The target is a putative DUF1054-containing protein from Staphylococcus, or possibly one domain of it. Its binding site takes in a strand near the start of the chain, nearby loops and the face of a helix near the end.

The target sequence: MLPHFQIGLFRDQLFVMFGIMHEGKNKKEKVKVFDKHFDQLTSLPNDYSVCLDHMKVEKPLIKDFNDEELHEAIDRVKHVKKGEFFISRTLAPSDQRLKSDKVFLQFVEETFDEFLKFYQ

The starting design, a 76-residue minibinder: MTIKEVAILIVGRFPELQEEIAKLKPGETLEFDFDGFSIEIVKGDDTVTVYISKDDETKELEFEISENGLPSNFNR

Predicted complex (target, then binder):
Amino acid sequence: MLPHFQIGLFRDQLFVMFGIMHEGKNKKEKVKVFDKHFDQLTSLPNDYSVCLDHMKVEKPLIKDFNDEELHEAIDRVKHVKKGEFFISRTLAPSDQRLKSDKVFLQFVEETFDEFLKFYQ
Amino acid sequence: MTIKEVAILIVGRFPELQEEIAKLKPGETLEFDFDGFSIEIVKGDDTVTVYISKDDETKELEFEISENGLPSNFNR
């Protein structure tokens, strides 16, 4: 199965993310990828974040969670109808990386490469 | 550049394009060329749709309009 990545924009945030949407088929089973690869989740670079609602701008950094909080966020998808869980990376609209096509493509490719590690 | 790379770069242009997209009424479009591809951004009632084409290659991106911006459905 090929991964489904998202790139989008809120007013003050460009985001790149990967995860489990609450409407998604078999979400309770699919979210277990983050349990299986938990060490990889906690080892992501410091600018990676969690998104718990794809329609909201709030994306707290993964480095600011302890392990129990991350497990709880993952488990929420299994028990809450509207529960969802994404890993994400964001840029402000003024970020210098948006001003160079080469740099921005590299940013997206690096981010996708990290996400693909969860598909092993 | 590939059509997928162009699509990514067009999304990267959204911060600078948002004023022009906001001025569009439903049914109106914004059109331009990018790296030999034809780009058409179409304003709907609840969506913004980007059509990217060159020769026989086409790609469509659809974004939902929300109070906070344009959450993405890229790579469906």

The binder laid its first helix against the target's helix and strand, and ran its own last strand alongside the target's. All structures and binding changes described here were computed, and none was measured.

The first variant made the replacement R13I in the binder's first helix, and predicted binding suffered badly. R13 had formed a salt bridge with the target's D101, whereas the variant could not be placed reliably on the target. Isoleucine offers a carboxylate no charge to pair with, which probably explains the loss.

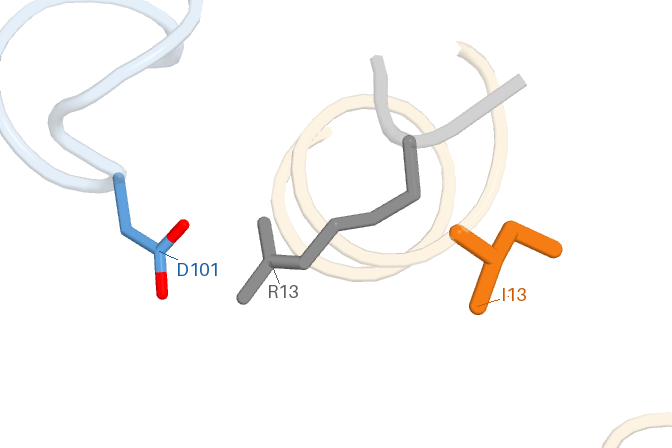
R13I overlaid on the earlier pose near D101, with the old side chain gray, the new one orange and target residues blue. In every panel, a dashed line is a polar contact in that particular model; the text goes by what most predictions agree on, which may be fewer bonds.

N68R and S72R together presumably made the binder inferior to the running best, still the starting design. N68 had rested on the target's F10 and V57 and shared a backbone hydrogen bond with its R11, while S72 had hydrogen-bonded to the backbone of target I7. Both arginines only grazed the target, and the binder's L70 and P71 lost their contacts too. Repulsion between R68 and target R11 may have contributed.

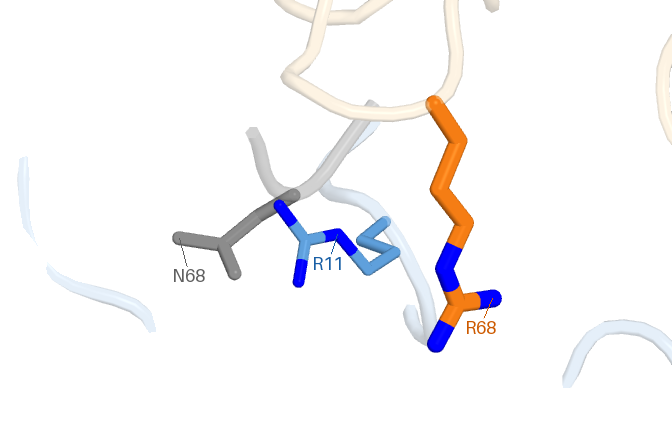
N68R beside target R11, with the old binder overlaid on the new pose.

It would seem that F63K, S72Y and F74W left predicted affinity much lower. All three original residues had been near the target's I7, with F74 resting against it, and the variant had no dependable pose. A new charge and bulkier rings may have crowded this greasy patch, but the blame cannot be divided.

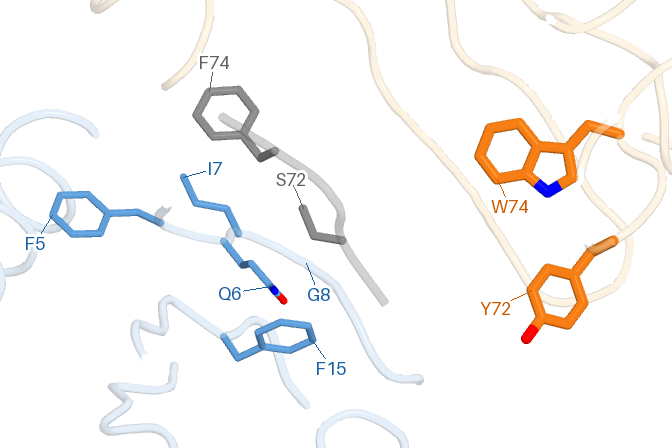
S72Y and F74W overlaid on the earlier pose, with target F5, Q6, I7, G8 and F15.

The computed outcome for G69L, compared with the running best, was a large loss. The glycine had sat at the start of the binder's last strand, brushing the target's L9, F10 and R11. With leucine, no convincing complex emerged. Glycine's small size or backbone freedom may have suited this spot.

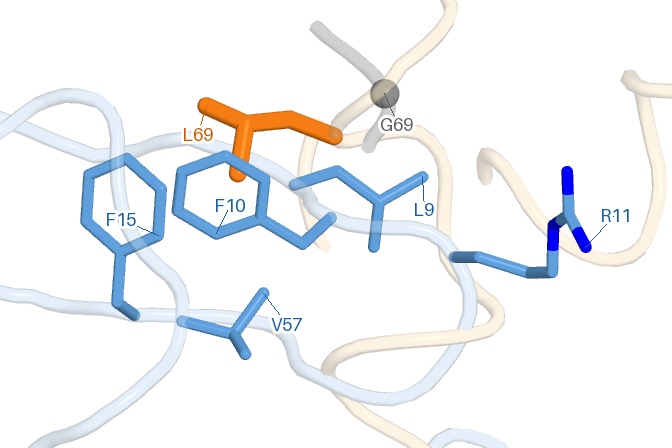
G69L overlaid on the earlier pose, among target L9, F10, R11, F15 and V57.

With N68D, P71V and S72F, predicted binding improved. D68 kept the backbone hydrogen bond to the target's R11 and added a salt bridge with it, though it left target V57. V71 lay against target F10 and F15, where proline had met F10 and M55. F72 gave up serine's hydrogen bond and only skimmed the target's strand. The new charge pair and valine's liking for strands are both plausible reasons, though neither was tested alone. All three replacements were carried forward.

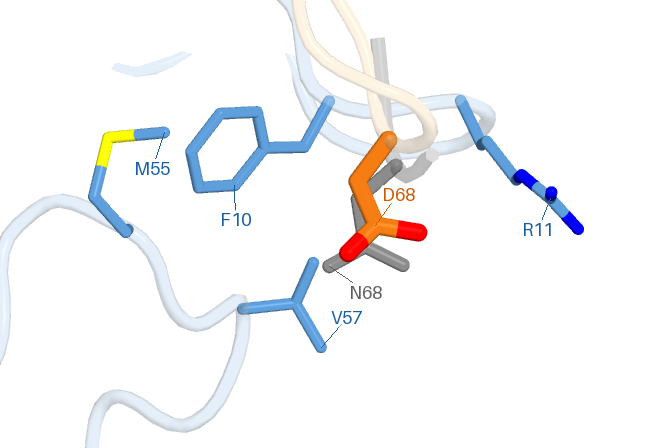
N68D with target F10, R11, M55 and V57.

F63I, in the binder's fourth strand, presumably made the design superior to the running best. The phenylalanine had hardly reached the target's I7, and isoleucine made no lasting contact, so the effect was probably indirect. The binder's I8 gained contact with target I7 and F112, while its P15 left target P93 and its E5 came close to the like-charged target E109. A smaller side chain may have let the helix settle differently. This became the running best.

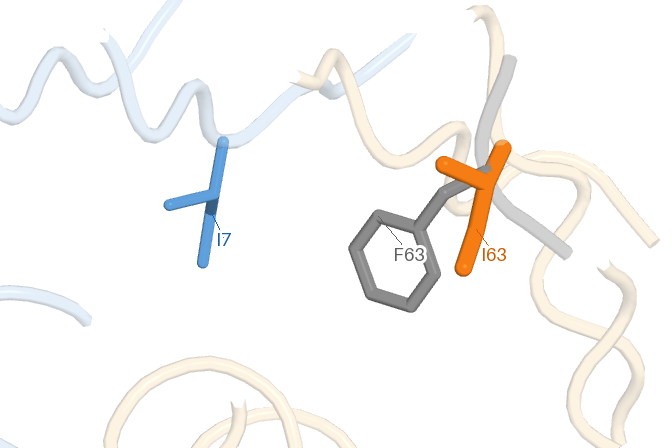
F63I near target I7.

F72M appeared to leave modelled affinity far lower. By now F72 shared a backbone hydrogen bond with the target's I7 and leaned on its L9. Methionine kept the bond but lost the packing, and the binder's I8, V11 and N75 also shed contacts. A rigid ring may have supported this region better than a flexible chain.

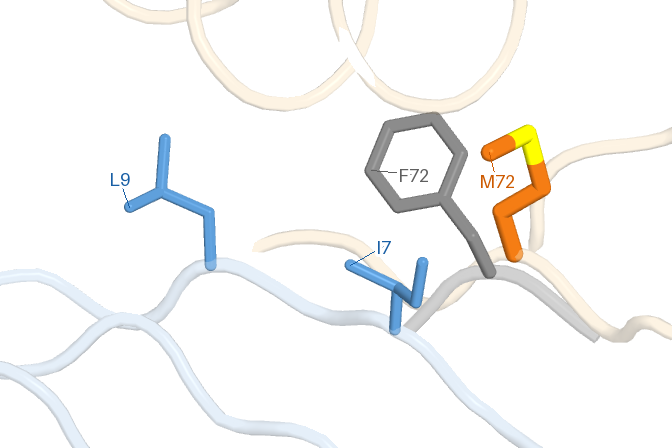
F72M with target I7 and L9.

For F74E, the predicted result was a heavy loss. F74, in the binder's tail, had covered the target's F5 and I7 and made a backbone hydrogen bond to F5. Glutamate kept only a faint touch on F5, and contacts elsewhere fell away. A charged group was presumably a poor partner for these nonpolar side chains.

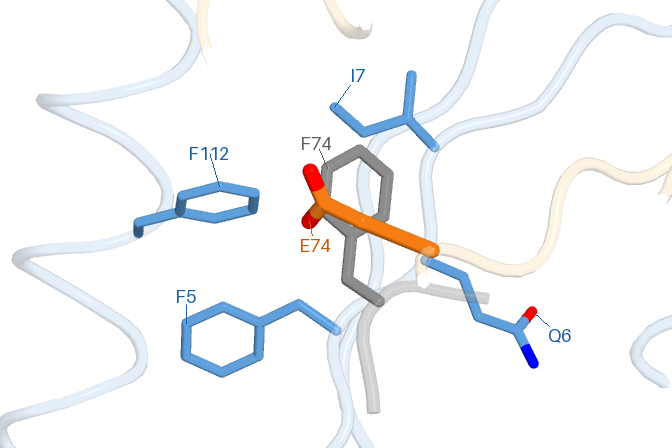
F74E with target F5, Q6, I7 and F112.

Under I65L, L70E and N75F, computed binding suffered severely. Position 65 had contributed little direct contact, but L70 had shared a backbone hydrogen bond with the target's L9, and N75 had hydrogen-bonded to its H4. Both bonds disappeared, as did the contacts of binder E64 with target H54 and M55. Disturbed strand pairing is one possible cause, though no replacement was isolated.

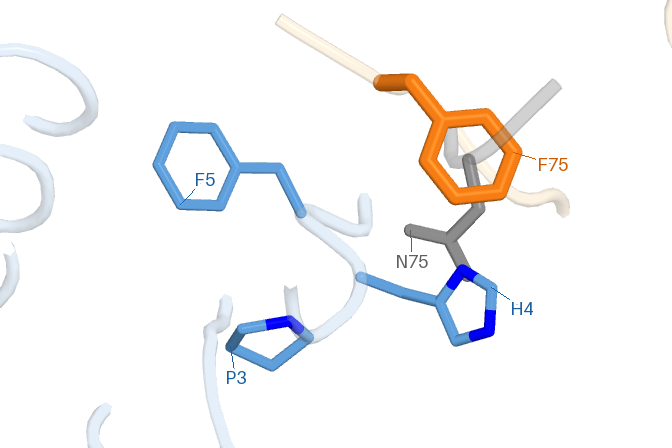
N75F with target P3, H4 and F5.

In terms of predicted binding, E5K put the binder on par with the running best. Lysine kept the contact with the target's L105 and lay against its E109, removing a like-charge pairing, while binder N75 lost touch with target H4. These effects may have cancelled, or both may have mattered little. The replacement was not kept.

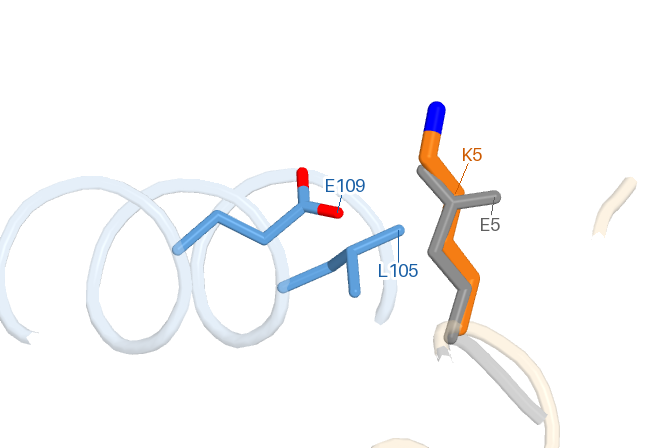
E5K with target L105 and E109.

It would seem that G12A and E60I raised computed affinity. Glycine in the binder's first helix had scarcely met the target's F104, and alanine's methyl group now nestled against the ring. Alanine also favors a helix more than glycine does. Position 60 made no lasting target contact either way, though an indirect contribution cannot be excluded. The binder's I8 lost target F112 and its N75 lost a hydrogen bond, yet this variant became the running best.

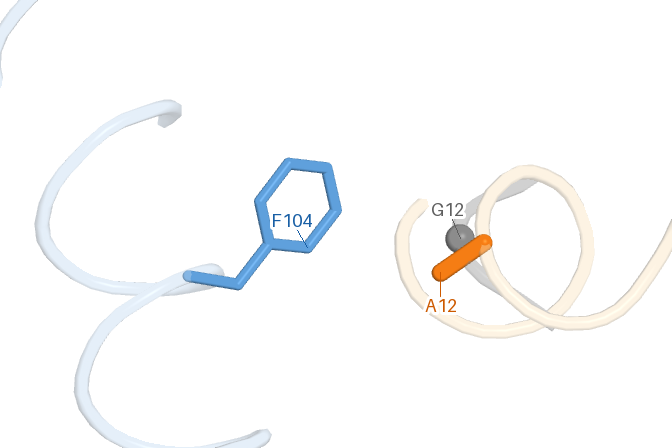
G12A beside target F104.

The predicted outcome for K4N, E67H and G69L was a loss. The binder's K4 had lain against the target's F112, which the shorter asparagine no longer held, and position 67 stayed clear of the target. This time L69 found a place against target F10, F15 and M55, but binder E64 lost target H54 and M55, and binder D68 lost its regained contact with target V57. Leucine may have made room at its neighbors' expense, although K4N could also have been responsible.

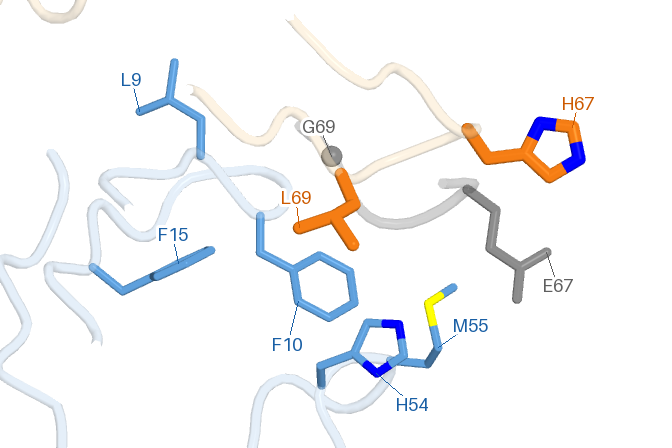
G69L and E67H with target L9, F10, F15, H54 and M55.

As for F74V, modelled binding suffered greatly. Valine preserved the backbone hydrogen bond to the target's F5 and the contact with its I7, but no longer covered the F5 side chain. Being nonpolar was apparently not enough here, and the phenyl ring's reach seemed to matter.

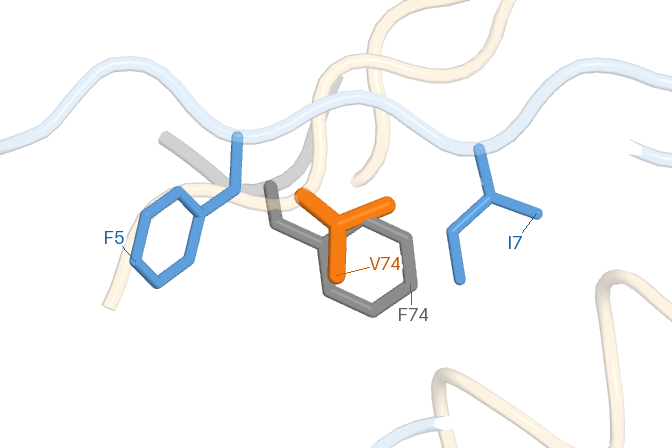
F74V with target F5 and I7.

V11T, E64G and I65V presumably made the binder far inferior to the running best. V11 had touched the target's I7 and L9, while the more polar threonine held only I7. Glycine erased E64's hydrogen bond to target H54 and its contact with M55, which binder V71 also lost. Position 65 remained marginal. Either the helix or the strand changes could account for the drop.

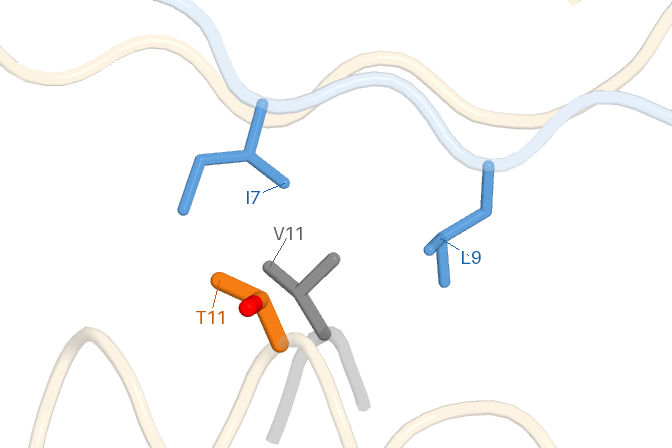
V11T with target I7 and L9.

Pairing E67H with F74V appeared to leave predicted affinity much lower. Position 67 again made no lasting contact, and valine again failed to cover the target's F5. The binder's R76 moved against target F5 and L116, while its F72 lost contact with the side chain of target I7. F74V had done similar damage alone, so it was the likely cause.

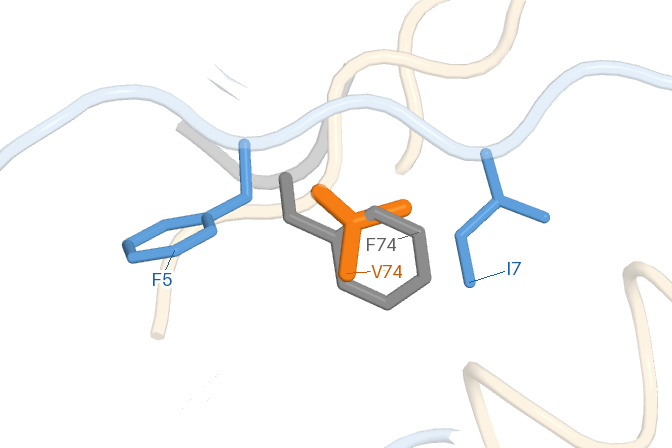
F74V with target F5 and I7.

For L9T and N73Q, both in the binder, the computed result was a loss. The leucine had rested on the target's D101 and L105, which threonine only brushed. Glutamine kept N73's hydrogen bond to target Q6, lay against that residue and added a bond to target H4. Weaker helix packing may have outweighed these additions, though the replacements were not separated.

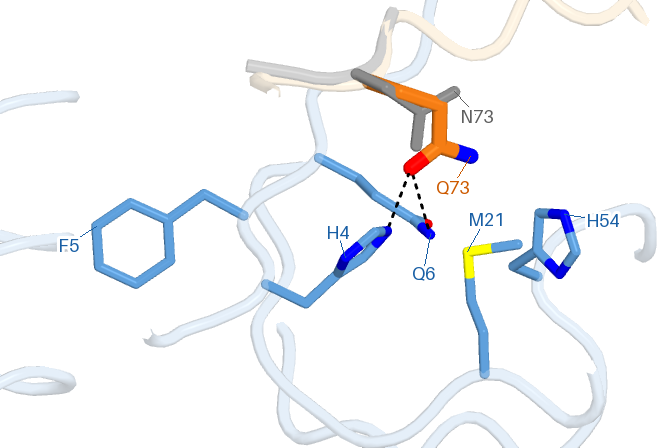
N73Q with target H4, F5, Q6, M21 and H54.

The best design overall carried G12A, E60I, F63I, N68D, P71V and S72F. It had a confidently modelled interface and was predicted to bind far better than the starting design.

Its sequence: MTIKEVAILIVARFPELQEEIAKLKPGETLEFDFDGFSIEIVKGDDTVTVYISKDDETKILEIEISEDGLVFNFNR

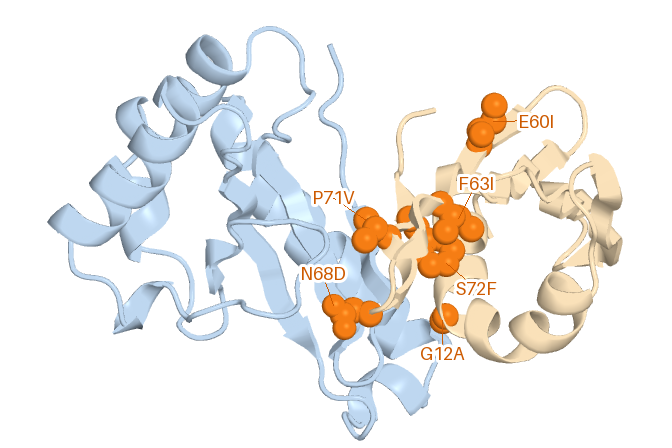
The final complex, with the target pale blue, the binder pale orange and side chains that differ from the start as orange spheres.

For this target, the predictions favor a binder that pairs a strand with the target's F5 to R11 through backbone hydrogen bonds at positions 68, 70, 72 and 74. Phenylalanine is preferred at 72, over target I7 and L9, and at 74, over target F5 and I7. Aspartate at 68, near target R11, and valine at 71, against target F10, belonged to a favorable combination. Beside them, binder E64 meets target H54 and M55, and isoleucine is preferred to phenylalanine at 63.

On the binder's helix, the predictions favor nonpolar side chains at 8, 9 and 11, with alanine at 12, covering the target's I7, L9, F104, L105 and V108. Arginine at 13 supplies the salt bridge to target D101, while position 5 accepts either charge. They argue against removing that arginine, putting a small or charged residue at 74, or using methionine at 72 or leucine at 69. On weaker evidence from combined replacements, they also discourage arginine at 68 and 72, glycine at 64 and threonine on the helix's nonpolar face.